# Substitutions in an antibody Fv against endoribonuclease L-PSP

The target was endoribonuclease L-PSP from Pectinatus, or possibly one domain of it. The site combined loops bearing acidic and hydrophobic side chains with one face of a helix.

Target sequence: MEKKYNKPLQSIMDENTPMIIGPYVQAMIYGDLVFISGQIAIDPVSGKIPSDIETQVRQAIKNAEIILTQAGSSLKRAIKVNMYMTDLDDFPTINRIYQELFNISYPARSCMEVSRLPGGANFEIDIVAAK

Starting Fv: VH: QVQLQQSGADLVRPGASVKLSCTASGFTVYDNYMHWVKQRPEQGLEWIGRIVPAYGEIKYAPKFQDKATLTADTSSNTAYLQLSSLTSEDTAVYYCGRLQFHGSWGQGTTLTVSS VL: DIVMTQSQKLMSTSVGDRVSITCKASQIIGLLIAWYQQKPGQSPKPLIYLKDERATGVPDRFTGSGSGTDFTLTINNVQSDDLADYFCLQSLQTPWTFGAGTKLELK

Co-folded model of the target and the binder:
Amino acid sequence: MEKKYNKPLQSIMDENTPMIIGPYVQAMIYGDLVFISGQIAIDPVSGKIPSDIETQVRQAIKNAEIILTQAGSSLKRAIKVNMYMTDLDDFPTINRIYQELFNISYPARSCMEVSRLPGGANFEIDIVAAK
Amino acid sequence: QVQLQQSGADLVRPGASVKLSCTASGFTVYDNYMHWVKQRPEQGLEWIGRIVPAYGEIKYAPKFQDKATLTADTSSNTAYLQLSSLTSEDTAVYYCGRLQFHGSWGQGTTLTVSS
Amino acid sequence: DIVMTQSQKLMSTSVGDRVSITCKASQIIGLLIAWYQQKPGQSPKPLIYLKDERATGVPDRFTGSGSGTDFTLTINNVQSDDLADYFCLQSLQTPWTFGAGTKLELK
Repeated sequence: MEKKYNKPLQSIMDENTPMIIGPYVQAMIYGDLVFISGQIAIDPVSGKIPSDIETQVRQAIKNAEIILTQAGSSLKRAIKVNMYMTDLDDFPTINRIYQELFNISYPARSCMEVSRLPGGANFEIDIVAAK
Repeated sequence: QVQLQQSGADLVRPGASVKLSCTASGFTVYDNYMHWVKQRPEQGLEWIGRIVPAYGEIKYAPKFQDKATLTADTSSNTAYLQLSSLTSEDTAVYYCGRLQFHGSWGQGTTLTVSS
Repeated sequence: DIVMTQSQKLMSTSVGDRVSITCKASQIIGLLIAWYQQKPGQSPKPLIYLKDERATGVPDRFTGSGSGTDFTLTINNVQSDDLADYFCLQSLQTPWTFGAGTKLELK
């Protein structure tokens, strides 16, 4: 008797974003759902995180968009977004850029202030999206 | 300072095998995507495959799947391309490198397969 | 396999001109395109990653643009040192594929 899985898991590890060394993947695909790991503003070319919050938000969302593209999705297909910031006073700036980049397709969203983020980042985003 | 030093030009007979080397300095092969590319004047640049030892991943272009074998020796920081059953169509310049953000290409190895 | 088509095999230009080199993908690749420069007897040199991000040390007269399937490398104020072959590369899916190249030469 052969055992079959209804929907196999598929992971994404892609060279178009900074390489991950650790016990996690850039994204996991289950059926039509894409779950991406949290993205900080690592510039894929330089490997550095810019100091300016506006630049960080744009870069982190661009990094998320690259992974979604690799998984057959897009920002327009986002279902749930979690945003993490080290200073909630940045929220008006972050929200303006978020609105610009997600445009008319708004997912469900959570926002919160945290003490610190990896690499000294000031902004992080994760996304669950539909393919 | 990043460098990729490839093995020297080689002249081989049809039917033989050859193993081309690519030694990195300034970064570790273990945690990088190492690519191999073939170049011929009439055929342009052709992606052969890539190896990333940290993930245990090797991928080949379908046309090279039975021709090429990619390996790496992380202790010597060296990636290898082995080509088997050589024919005149394997005469080319072969590059190793990182193809994305770092732009680190070796100097190329000229392989000549003469009958 | 994704086919990358550079319809211009050869382009003639003069120093100081603006040149646009095009590349078309056989399917939507988003921003996952790069551009390389190659001079005779040399390895390819990176110019642009992720559609429009310049590689380290590349002057800002080189710009990348486009969307979906249609992409352009623009060289403003062409200099004699820019006379080379130019290749696009898609990085959406393996096998990664190059365009056939566009040679830029002086009139």

The loops included target M13 to I21, P44 and V45, and the helical face ran from K62 to Q70. Binder residues are marked VH or VL and numbered sequentially along each chain; unmarked residues are the target's. All structures and changes in binding came from computation, not experiment. Each variant was built on and compared with the baseline, the best design up to that point.

## VL L31M

VL L31, in CDR-L1, lay against E65 and I66 on the target helix. Replacing it with methionine brought a predicted gain, and the substitution was kept. Methionine touched the same residues, so its longer, more flexible chain may simply have fitted the helix better.

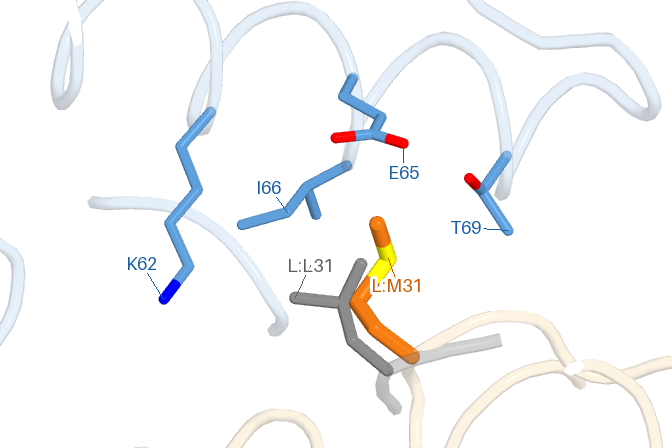
VL L31M near K62, E65, I66 and T69, with the old side chain gray, the new one orange and target residues blue. Throughout, dashed lines are the polar contacts of just the one model drawn; the discussion ignores those that don't recur across predictions.

## VH Y33F

This substitution removed the hydroxyl from a CDR-H1 ring resting on E15 and M19. Predicted binding was essentially unchanged, and the baseline stood. Phenylalanine held both contacts and also reached D14, suggesting that the hydroxyl mattered little here.

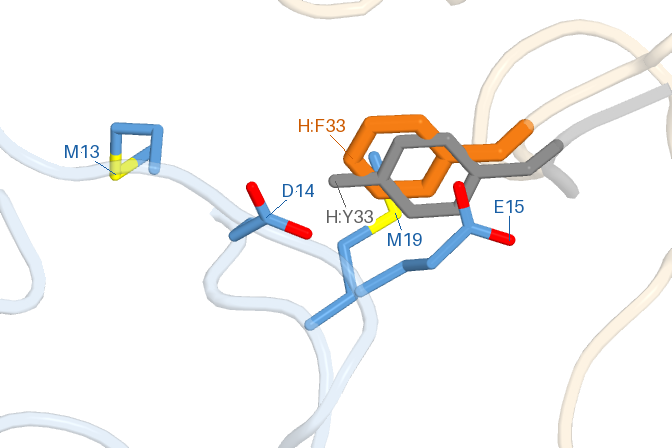
VH Y33F beside target M13, D14, E15 and M19.

## VL W96R

Arginine replaced the CDR-L3 tryptophan that leaned on E15. The variant was predicted to bind more tightly and became the baseline. VL R96 formed salt bridges with D14 and E15, while VH R50 and VH Y33 also engaged D14. Matching the loop's negative charge apparently outweighed losing the VL D52 salt bridge to K62 and the VL L92 backbone hydrogen bond to Q70.

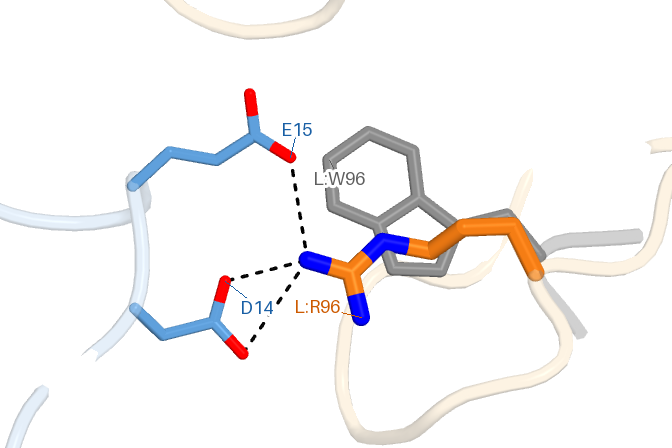
VL W96R with target D14 and E15.

## VL L92F

VL L92 in CDR-L3, now touching T69, was changed to phenylalanine. No clear predicted gain or loss followed, so leucine stayed. The T69 contact gave way to a hydrogen bond from the binder backbone to Q70, perhaps an even exchange.

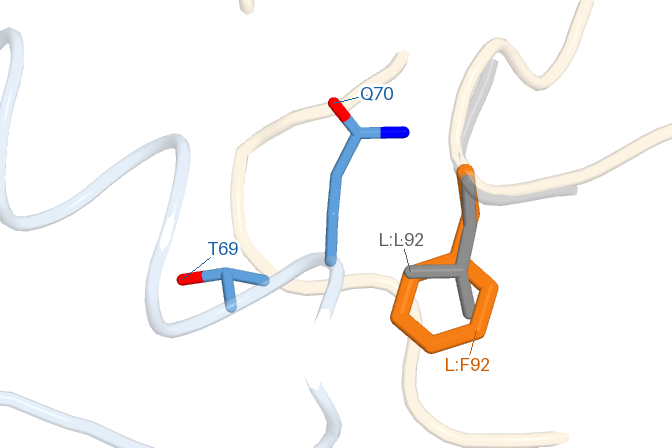
VL L92F near target T69 and Q70.

## VH D31A

VH D31, which met M19 from CDR-H1, was trimmed to alanine. Predicted binding held level, and the substitution was not adopted. Alanine only grazed M19 and I21, implying that the aspartate's contact had contributed little.

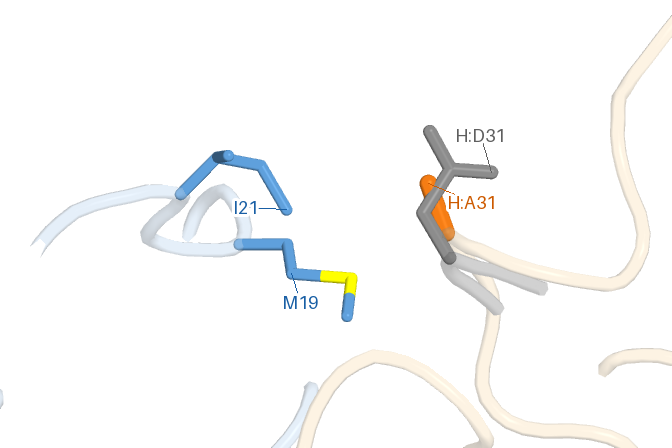
VH D31A with target M19 and I21.

## VL L32Y

Tyrosine replaced a CDR-L1 leucine that touched both loop residue N16 and helix residue T69. The predicted loss was large, and leucine was retained. The complex could not be modelled reliably, leaving no contacts to interpret; the ring may have been too bulky for this junction.

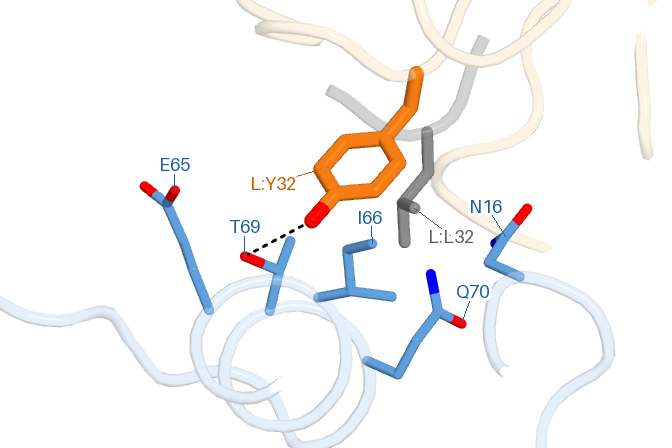
VL L32Y among target N16, E65, I66, T69 and Q70.

## VH Y33F and VH F101P

Phenylalanine replaced VH Y33, which by now lay on D14, E15 and M19 and hydrogen-bonded to the D14 backbone. Proline replaced VH F101 in CDR-H3, which spanned E15, N16, T17, P44 and V45. Together they produced a predicted gain, and both were carried forward.

VH F33 kept the packing without the hydrogen bond. VH P101 covered just P44 and V45, and VH H102 joined it on V45. Compact, rigid proline may have settled the loop on this nonpolar patch. However, VH Y33F had been neutral alone only on an earlier baseline, so neither substitution could take sole credit.

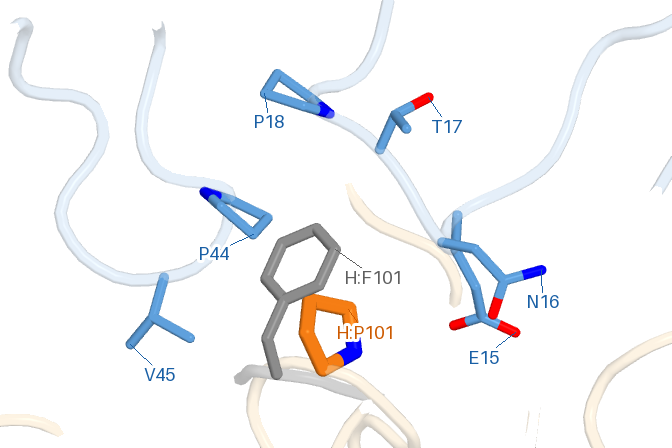
VH F101P with target E15 to P18, P44 and V45.

## VH D31W

VH D31, now against I21, became tryptophan. This variant was predicted to bind more weakly and was set aside. The indole still touched I21, but VH Q100 lost its hydrogen bond to N16 and CDR-L1 slipped off T69. Since alanine had been tolerated, added bulk was a likelier cause than lost charge.

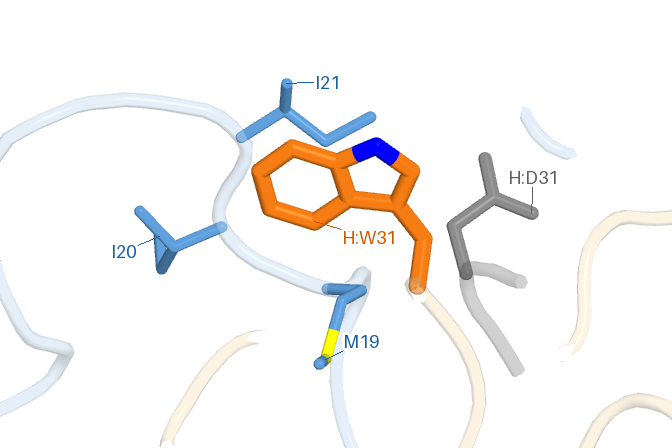
VH D31W beside target M19, I20 and I21.

## VL Y49H and VL L92P

Histidine replaced framework residue VL Y49, which touched V45, and proline replaced VL L92, which touched T69. A large predicted loss ruled the pair out. Histidine found no stable contact, and proline shifted to Q70. The VH R50 salt bridges to D14 and E15 disappeared, as did the VH Q100 bond to N16. Either substitution might have disturbed how the whole Fv sat.

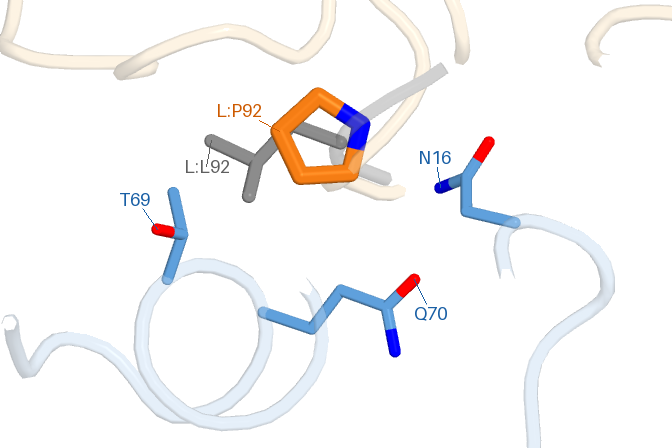
VL L92P near target N16, T69 and Q70.

## VL G30N and VL R96Y

VL G30, which only brushed T69, became asparagine, while VL R96, paired with D14 and E15, became tyrosine. The variant was predicted to bind much more weakly and was dropped. Asparagine remained marginal at T69, and tyrosine scarcely reached E15. The missing salt bridges were the probable cause, although the substitutions were not tested separately.

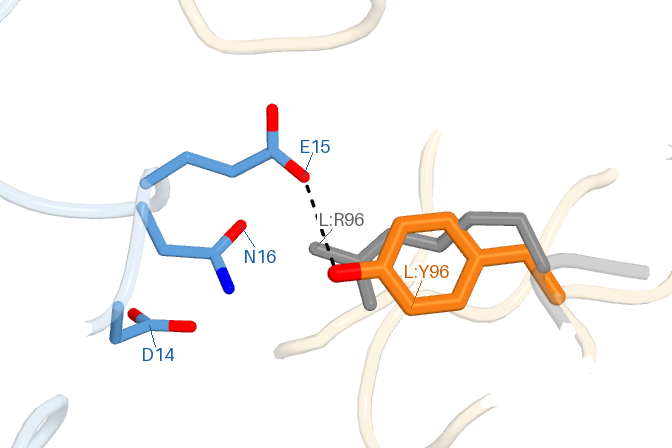
VL R96Y with target D14, E15 and N16.

## VL M31H

Histidine took the place of the methionine lying along E65, I66 and T69. The result was a predicted loss, so methionine stayed. Histidine made no lasting contact, and VH F33 and VH Y55 both left M19. A polar ring probably followed the helix less well than either leucine or methionine.

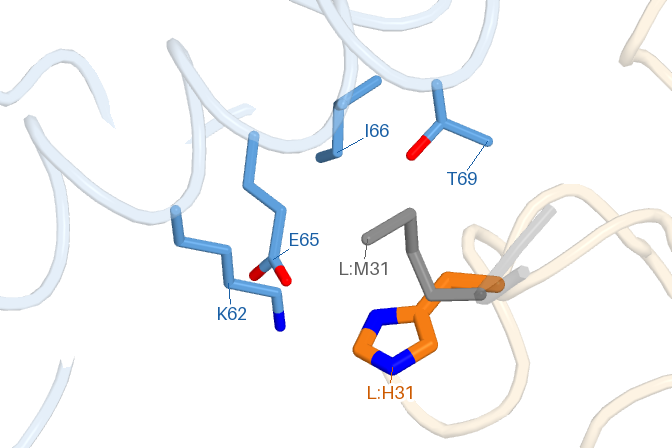
VL M31H beside target K62, E65, I66 and T69.

## VH N32L

VH N32, in glancing contact with M19, was changed to leucine. Weaker binding was predicted, and the baseline was unchanged. Leucine had no consistent target partner, and the VH Q100 bond to N16 and VH H102 contact with V45 were lost. The asparagine may have helped indirectly by shaping CDR-H1.

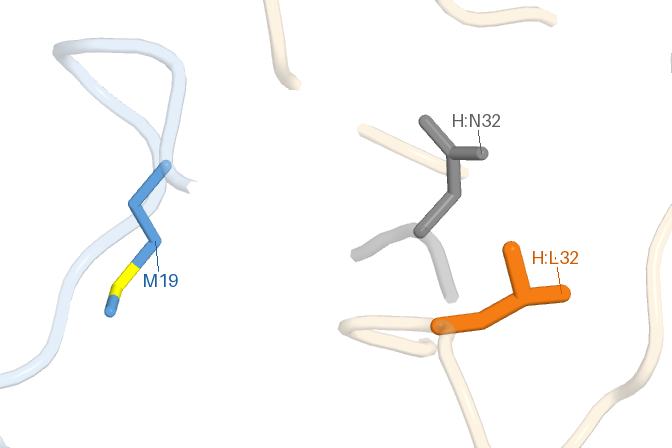
VH N32L near target M19.

## VH V52Y and VH P101Y

Tyrosines replaced VH V52, which skimmed M19, and VH P101, which sat on P44 and V45. The pair gave a predicted loss and was not kept. VH Y52 pressed on M19, while VH Y101 met N16, T17 and P44 but missed V45. VH Y55 traded its bond to the I20 backbone for bonds at G22 and Y24, suggesting that one or both rings had displaced useful contacts.

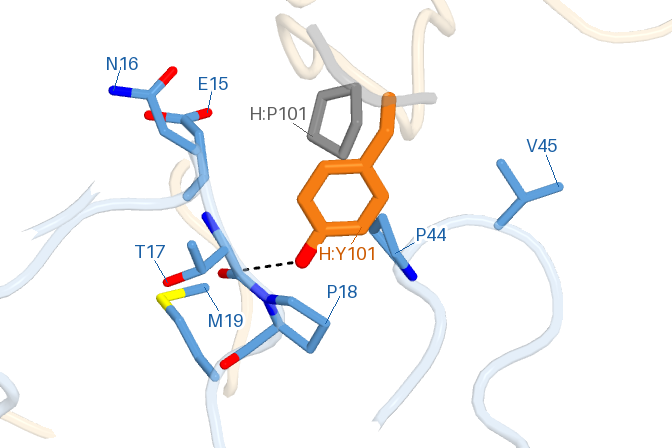
VH P101Y with target E15 to M19, P44 and V45.

## VL G30T and VL L50W

VL G30, at the edge of T69, became threonine, and VL L50, resting on I66 from CDR-L2, became tryptophan. This combination was predicted to bind more weakly and was discarded. Threonine hardly touched T69, but tryptophan spread across N16, T17, P44, K62 and I66 and bonded to the N16 backbone. That evidently failed to offset losses that included the VH R50 salt bridge to E15 and a VL S91 hydrogen bond to N16.

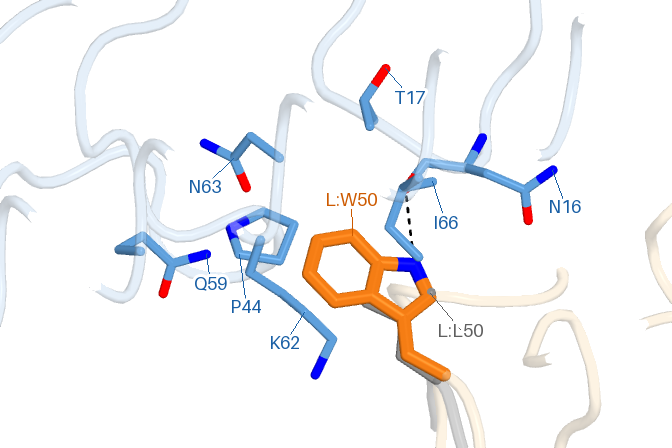
VL L50W among target N16, T17, P44, K62 and I66.

## VH F33V

Valine replaced the ring covering D14, E15 and M19. A predicted loss followed, and phenylalanine remained. Valine touched E15 and M19 but not D14, and VH R50 lost its salt bridge to E15. With tyrosine and phenylalanine both serving here, a broad aromatic face seemed important.

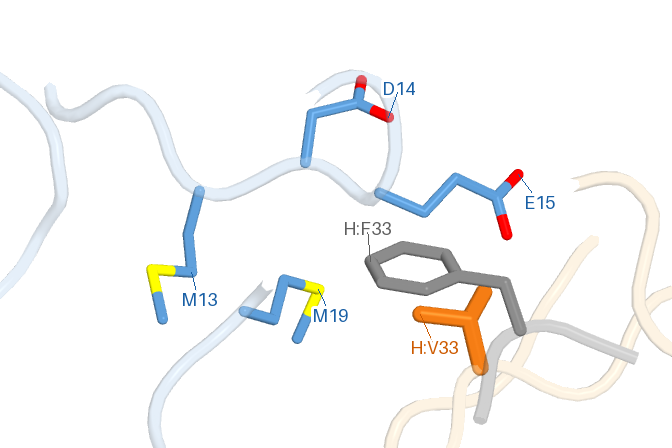
VH F33V beside target M13, D14, E15 and M19.

## VH Y55D and VL G30Y

Aspartate replaced VH Y55 in CDR-H2, which lay on M13 and M19 and hydrogen-bonded to the I20 backbone. Tyrosine replaced VL G30, just within reach of T69. The predicted loss was large, and neither was retained. VL Y30 settled on T69, but VH D55 merely grazed M13, and the VH R50 salt bridges vanished. A carboxylate plausibly suited this greasy, acidic loop poorly, though its effect was not isolated.

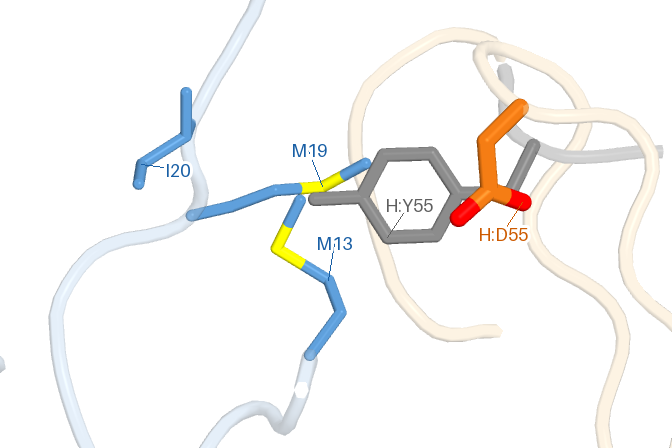
VH Y55D with target M13, M19 and I20.

## The resulting design

The best design carried VL L31M, VL W96R, VH Y33F and VH F101P. It was predicted to bind much more tightly than the starting Fv, with a confidently modelled interface.

Final Fv: VH: QVQLQQSGADLVRPGASVKLSCTASGFTVYDNFMHWVKQRPEQGLEWIGRIVPAYGEIKYAPKFQDKATLTADTSSNTAYLQLSSLTSEDTAVYYCGRLQPHGSWGQGTTLTVSS VL: DIVMTQSQKLMSTSVGDRVSITCKASQIIGMLIAWYQQKPGQSPKPLIYLKDERATGVPDRFTGSGSGTDFTLTINNVQSDDLADYFCLQSLQTPRTFGAGTKLELK

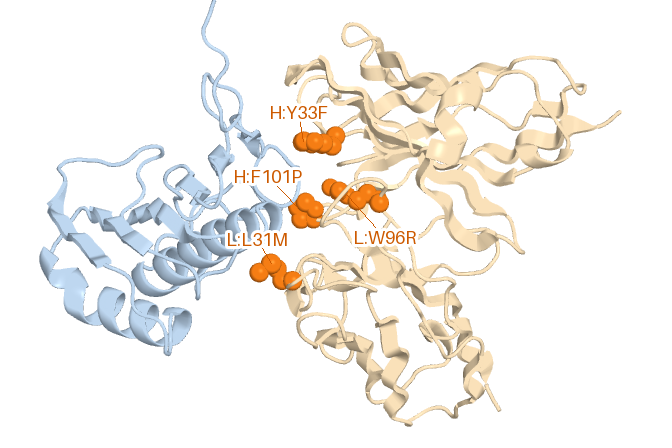
The whole final complex, with the target pale blue, the binder pale orange and side chains that differ from the start as orange spheres.

## What the target asked of a binder

The predictions favored positive charge facing D14 and E15, supplied by VL R96 and VH R50. They also favored aromatic rings at VH 33 and VH 55 against the methionine-bearing loop, and flexible methionine at VL 31 along the helix. Proline at VH 101, introduced with VH F33, suited P44 and V45. In the best model, VH Q100 and VL S91 hydrogen-bonded to N16, while VL D52 and VL E53 paired with K62.

The predictions disfavored large rings at VL 32 and VH 31, histidine at VL 31, leucine at VH 32 and valine at VH 33. Paired substitutions cautioned, less directly, against acid at VH 55, proline at VL 92 and extra bulk at VL 50 or VH 52. New contacts generally did not pay when the polar network around D14, E15 and N16 was disrupted.